A lysine, with its long greasy stem and charged tip, sits on a helix at the binding site of our target, a PqqD family protein from Eubacterium. Nearby are a phenylalanine and a strand that offers backbone hydrogen bonds. The binder is a nanobody of 124 residues. Every structure and every effect on binding here is a prediction model's presumably reasonable guess, and none has been measured.

Target sequence: MKIKEGFILRKVGGSNVIVPTGNETNEFNGMITTNDTGAFIFEKLQSGMNSDEIVKTITEEFEIDSETATKDVEKFIEKMKDANIFE

Starting nanobody: QVQLQESGGGLVQAGGSLKLSCTASGLTVSSADMGWFRQIARKKREFVASITRGGGLTNYLDSVKGRFIISRDDAKNTLYLQMNSLKPEDTAVYYCAADNDPLGIVIYGKMKYWGQGTQVTVSS

Co-folded model of the target and the binder:
């Protein structure tokens, strides 16, 4: 499961924004906002990490237990499938 | 049930102003990401403006930046779009949209809740 290369993460005014890159005139239809946890998950998915590895990394980086991290990763992946950002 | 009701549309001459309102029920606007979208006849619906929950980050379509101002009134549970210096090109049906995803993950092309739309017509 791998994110398309045409998406970038930016931090703007304390918010995390995932935007498509390319020649499209209205890129905001593909815009995704997310919290810091979601931004972290996005970066790890983009680097090719699997969900189990991401859950472990999240528990080390954030004050989130393993059960909550698993649910957050699963929900994030589900949302990204809806946005068609996976290859 | 969540409902979003737009009002304030109408006919205005070019260079004029309108203020759109979107009153929410079943959803607290301060706890949701909110946005305005428009559909110009025979074109895809396009993003106009957004305001995030909590932090209040605003984003605007480039062609409306400096002319349109998104805001919200938490006490009235209402989202606004102040539209100034209107052009004929701004003629569209304007939709209020909201997404209160508990994880704060919002896909702006697929927001969870939508209003019925209000027509804005700008004549020359």
């Amino acid at each position: 499961m791998k994110i398309k290369e045409g998406f970038i993460l930016r931090k703007v005014g304390g918010s995390n924004v995932i935007v498509p890159t390319g020649n499209e005139t209205n890129e905001f239809n593909g815009m995704i906002t997310t919290n810091d946890t979601g931004a972290f998950i996005f970066e790890k998915l983009q680097s090719g990490m699997n969900s189990d590895e991401i859950v472990k990394t999240i528990t080390e980086e954030f004050e989130i237990d393993s059960e909550t991290a698993t649910k957050d990763v699963e929900k994030f992946i589900e949302k990204m499938k809806d946005a068609n950002i996976f290859e | 049930q969540v409902q979003l009701q737009e009002s304030g549309g109408g006919l205005v001459q070019a260079g004029g102003s309108l203020k759109l309102s979107c009153t929410a029920s079943g959803l607290t606007v301060s706890s949701a990401d909110m946005g305005w979208f428009r559909q110009i006849a025979r074109k895809k619906r396009e993003f106009v403006a957004s305001i995030t929950r909590g932090g209040g980050l605003t984003n605007y379509l480039d062609s409306v930046k400096g002319r349109f101002i998104i805001s919200r009134d938490d006490a009235k549970n209402t989202l606004y779009l102040q539209m100034n210096s209107l052009k004929p090109e701004d003629t569209a049906v304007y939709y209020c949209a909201a997404d209160n995803d508990p994880l704060g993950i919002v896909i702006y092309g697929k927001m969870k809740y939508w209003g019925q739309g209000t027509q804005v017509t700008v004549s020359s």

Numbering runs sequentially along each chain, without an antibody scheme. The binder's CDR3 does most of the work, pairing with the target strand at M31 and T33 and reaching the helix that carries F76 and that lysine, K79. Swaps always refer to the binder. Each design is built on the running best and compared with it.

We begin with G109->D, at a CDR3 glycine whose backbone hydrogen-bonds to that of target N29. Predicted binding is essentially unchanged, so the start remains the running best. The aspartate only grazes target F28 and G30, which suggests that the bond to N29 is dispensable.

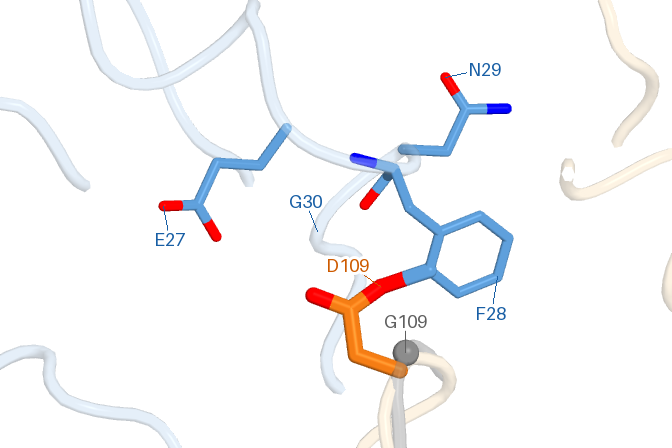
G109->D beside target F28, N29 and G30, with the old side chain gray, the new one orange and target residues blue. Dashes in these pictures mark polar contacts in a single prediction; some don't hold up in repeat predictions, and the text doesn't count them.

The next design combines D101->Q, L103->Y, Y108->Q and G109->Q. On the target, D101 forms a salt bridge with K79, L103 touches K75 and bonds to the N35 backbone, Y108 pairs with M31 and covers M31 and T33, and G109 bonds to N29. The design comes out behind in the prediction. The model cannot place it reliably, and no single swap can be blamed.

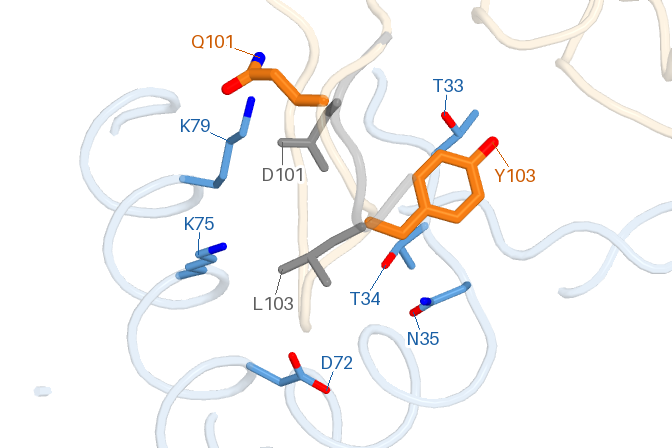
L103->Y and D101->Q laid onto the earlier pose, near target N35, K75 and K79.

Now take L103->F with Y108->R, replacing the leucine beside target N35 and K75 and the tyrosine over M31 and T33. This pair is less likely to bind, by the model, and has no trustworthy pose. As with the previous design, extra bulk at 103 or loss of the ring at 108 could be responsible.

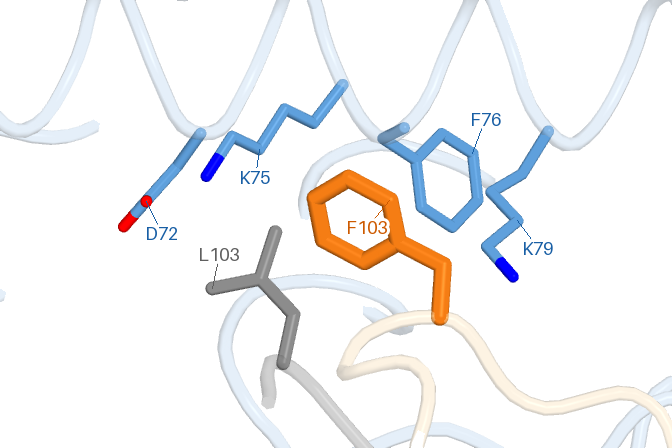
L103->F laid onto the earlier pose, among target D72, K75, F76 and K79.

S50->N and K110->E change a CDR2 serine that brushes target M31 and a CDR3 lysine that bonds to the backbone of target D82. Predicted affinity decreases, and the placement is uncertain. Glutamate cannot donate lysine's hydrogen bond and might be repelled by D82, although the asparagine may also contribute.

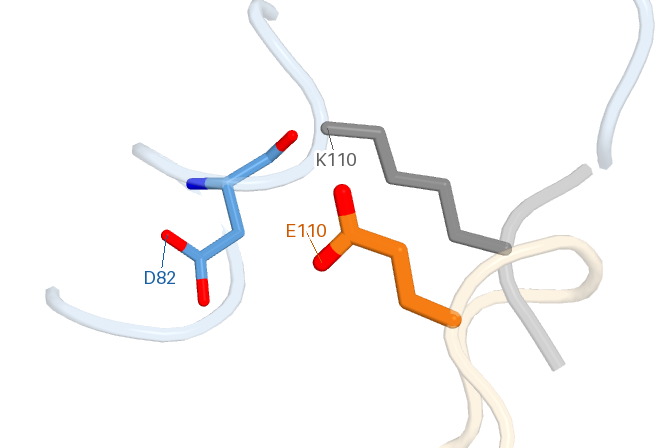
K110->E next to target D82.

Consider D33->K with Y108->W. Binder D33, in CDR1, hydrogen-bonds to target T33, while Y108 lies over target M31 and T33. The modelled interaction gets much weaker, with no dependable pose. A charge reversal and a larger ring arrive together, so this design alone cannot separate them.

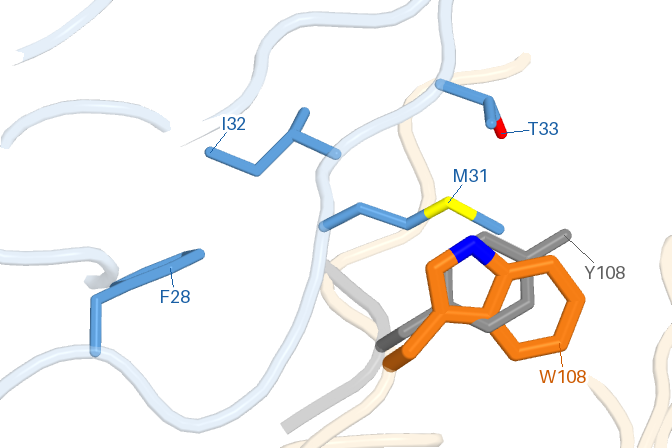
Y108->W near target F28, M31, I32 and T33.

The following design pairs Y108->W, at the same spot over M31 and T33, with T52->V, at a CDR2 threonine in faint contact with target S15 and T33. It comes out ahead in the prediction, and both swaps enter the running best. W108 keeps the tyrosine's contacts and adds a hydrogen bond to T33, while V52 remains a light touch. Binder D33 loses its own bond to T33. Since tryptophan is accepted here and that bond can go, the lysine itself probably caused the previous setback.

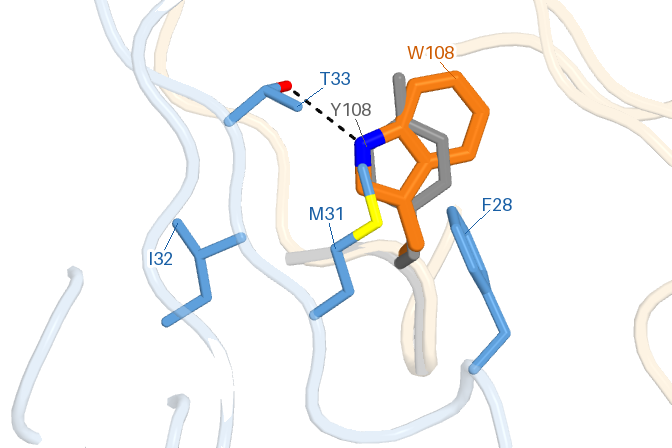
Y108->W alongside target M31, I32 and T33.

G104->T and I105->L alter the middle of CDR3, where the glycine skims target T33, T34 and N35 and the isoleucine rests against F76 and K79. The pair is predicted to impair binding severely, and the model settles on no pose. The loop may need glycine's small size and flexibility, or a side chain at 105 that branches close to the backbone.

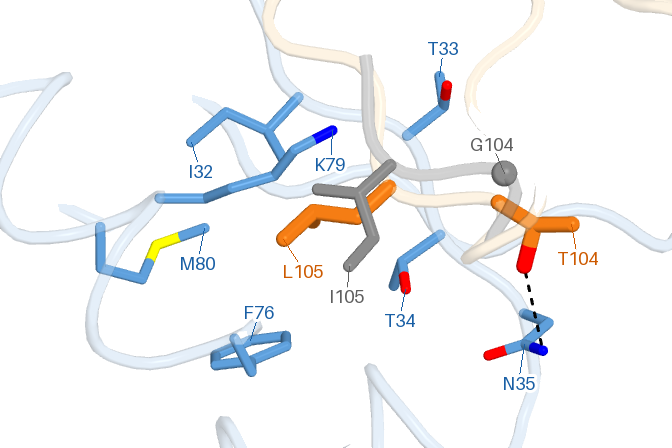
I105->L and G104->T near target T33, T34, N35, F76 and K79.

Next come D101->Y and L103->M. The aspartate lies against target K79 and pairs with its charge, and the leucine contacts N35 and K75. Predicted affinity increases, and both swaps are carried forward. Y101 lies along target K75 and K79 and hydrogen-bonds to E78 and the K75 backbone. M103 bonds to the backbone at T34 and N35 and reaches T37, D72, K75 and F76. Binder D99 now supplies a salt bridge to K79, while W108 loses some contact with T33. An aromatic ring plausibly suits the lysine stems, especially with another residue meeting the charge, but the two swaps share the credit.

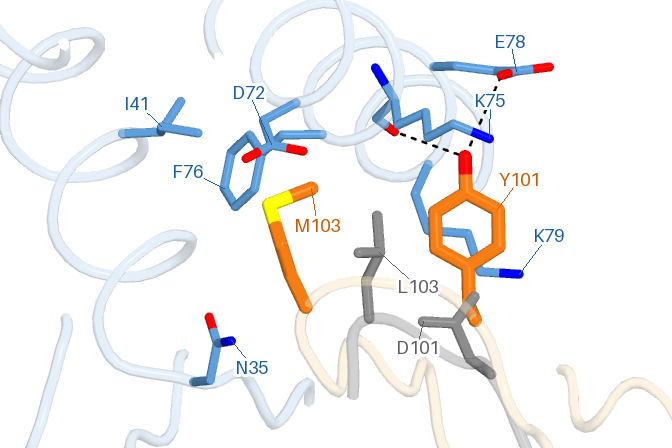
L103->M and D101->Y among target N35, D72, K75, F76, E78 and K79.

V106->T changes a residue whose backbone pairs with target T33. The modelled interaction gets stronger, and T106 joins the running best. The pairing is unchanged. Elsewhere, V52 settles against T33, M103 adds a bond to the N35 backbone, and W108 leaves F28. Threonine keeps valine's strand-friendly branching while adding a hydroxyl, but its own contacts do not explain the gain.

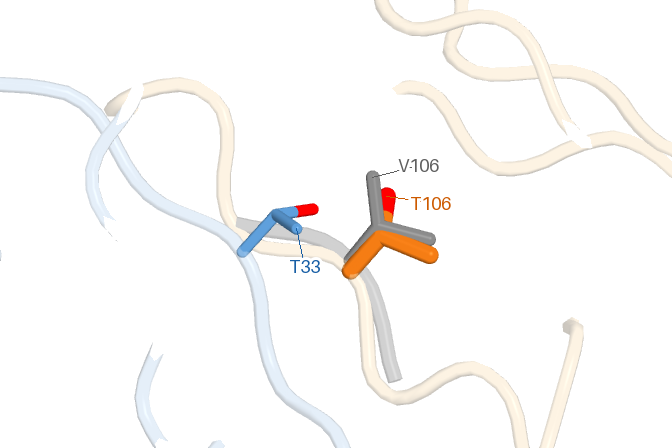
V106->T beside target T33.

I105->V trims a methyl group from the side chain against target F76 and K79. The prediction hardly moves, and the running best keeps isoleucine. Valine reaches the same residues, so the extra carbon seems unnecessary.

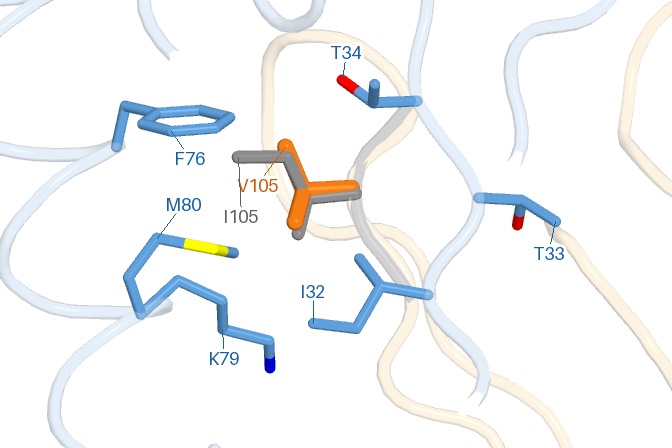
I105->V near target F76, K79 and M80.

G55->T puts a side chain on a CDR2 glycine that has no steady contact with the target. The design is about as likely to bind, by the model, and is not kept. The threonine does meet target G14 and S15 and hydrogen-bonds to S15. Added contacts at the rim need not bring a predicted gain.

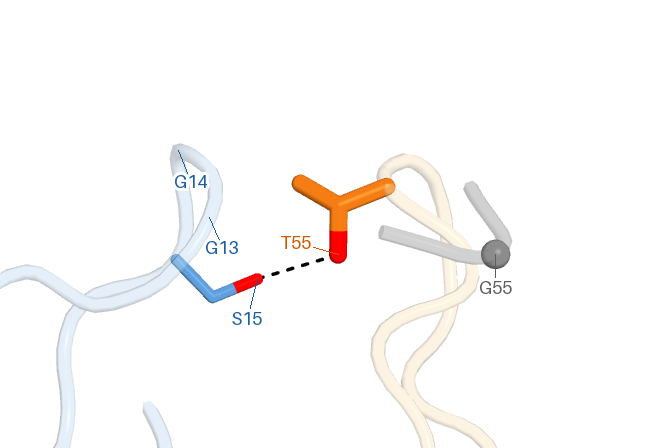
G55->T by target G13, G14 and S15, with the old binder laid onto the new pose.

With L57->I and Y101->R, we change the CDR2 leucine against target V12 and S15 and the tyrosine that engages K75, E78 and K79. Predicted affinity decreases sharply, and no reliable pose emerges. A positive arginine between two target lysines is the likelier culprit, though the altered branching at 57 could matter too.

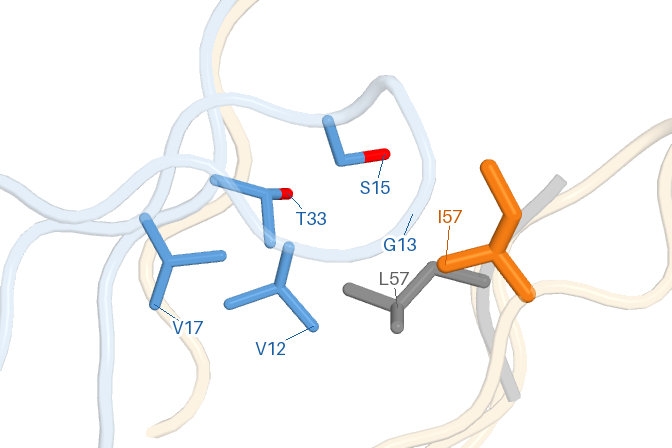
L57->I near target V12, S15 and V17.

Another design brings together V52->T, Y101->M, M103->E and G104->S. On the target, V52 touches T33, Y101 engages K75, E78 and K79, M103 spans from T34 and N35 to D72, K75 and F76, and G104 skims T33 to N35. It comes out far behind in the prediction. E103 forms a salt bridge with K75 but gives up the backbone bonds and the contact with F76. M101 merely grazes K79, and T52 and S104 touch the target only lightly. Binder P102 leaves K75, while F47 and W108 gain contacts along the strand. The salt bridge appears to be a poor trade for the lost grip on the helix, though no swap is isolated.

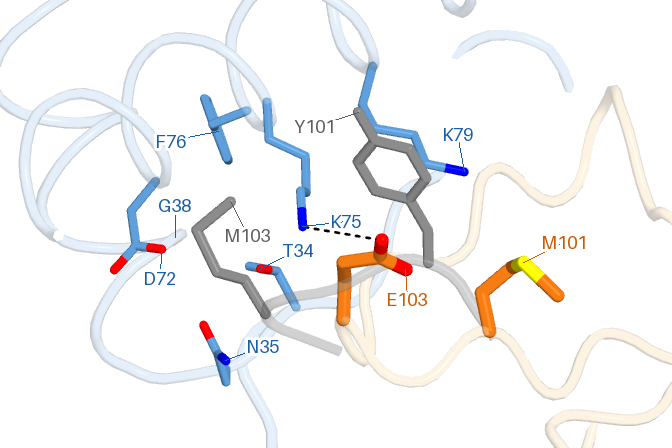
M103->E and Y101->M near target N35, D72, K75, F76 and K79.

V52->F and P102->T replace the valine against target T33 and the proline against target K75. The modelled interaction gets far weaker. F52 spreads over S15, M31 and T33, and T102 scarcely reaches K75. Binder W108 and G109 regain contacts with F28 and N29, but L57 loses S15, Y101 no longer lies against K75, and I107 loses I32. The large ring may shift the binder, or the loop may miss proline's rigidity.

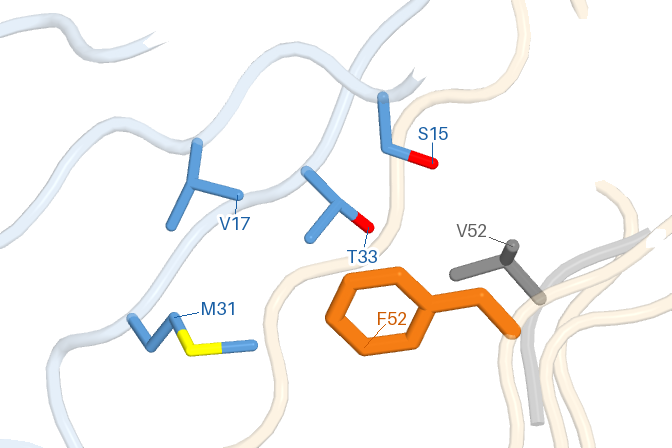
V52->F among target S15, V17, M31 and T33.

Now combine S31->T, M103->L, I105->V and I107->L. S31, in CDR1, has no steady target contact. M103 bonds to target T34 and N35 and touches D72, K75 and F76, I105 meets F76 and K79, and I107 meets I32, K79 and A83. The set is predicted to improve binding and becomes the running best. L103 keeps the backbone bonds and exchanges K75 for T37, while L107 extends to D82. V105 keeps the same partners, and T31 stays clear of the target. Because I105->V made little difference alone, a better fit of the leucines is a reasonable but unproven explanation.

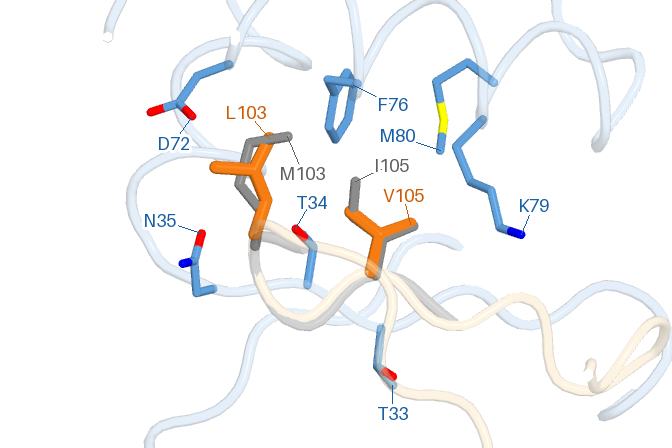
M103->L and I105->V near target T34, N35, D72, F76 and K79.

Take L57->M, N59->D, L103->F and G109->T. On the target, L57 touches V12 and S15, N59 touches F28, L103 bonds to T34 and N35 amid T37, D72 and F76, and G109 brushes F28 and N29. The design is much less likely to bind, by the model. M57 extends to V17, D59 moves from F28 to M31, and T109 meets N29 and G30. F103 reaches G38 and I41 but loses the bond to T34. Binder W108 regains contact with T33, yet F47 loses F28 and L107 loses K79 and D82. The ring at 103 may lever the loop out of place, which would fit the earlier aromatic variants, though each came with other swaps.

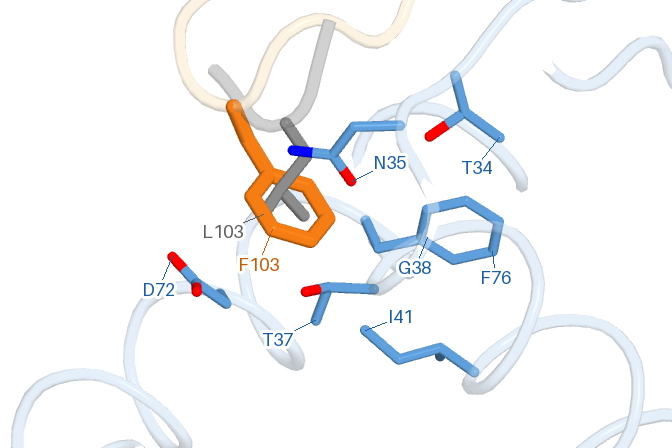
L103->F among target T34, N35, T37, G38, I41, D72 and F76.

The best design overall carries S31->T, T52->V, D101->Y, I105->V, V106->T, I107->L and Y108->W, with position 103 back at leucine. It comes out far ahead of the start in the prediction, and its interface is modelled with confidence.

Final nanobody: QVQLQESGGGLVQAGGSLKLSCTASGLTVSTADMGWFRQIARKKREFVASIVRGGGLTNYLDSVKGRFIISRDDAKNTLYLQMNSLKPEDTAVYYCAADNYPLGVTLWGKMKYWGQGTQVTVSS

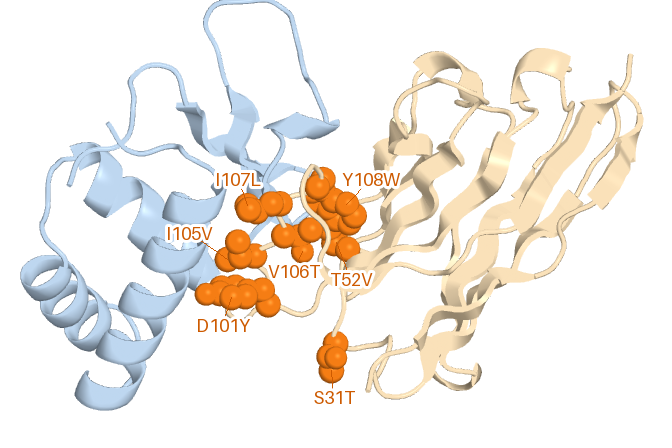
The final complex, with the target pale blue, the binder pale orange and side chains that differ from the start as orange spheres.

For this target, the predictions favor a CDR3 that pairs with the strand and lays mostly nonpolar side chains against the helix. Binder T106 and W108 supply the backbone pairing with target T33 and M31, with threonine preferred to valine at 106 and a large ring covering M31. Tyrosine at 101 suits target K75, E78 and K79. Leucine or methionine at 103 fits beside F76 while bonding to the backbone at T34 and N35. Valine or isoleucine serves at 105, and leucine at 107 fits against I32, K79 and A83. Around this core, binder V52 meets target T33, L57 meets V12 and S15, and F47 and N59 meet F28.

The predictions lean against positive charge at binder positions 33 and 101, acids at 103 and 110, rings at 52 and 103, long polar residues at 108, and replacing P102 or G104. These cautions all come from designs with several swaps, so each is tentative.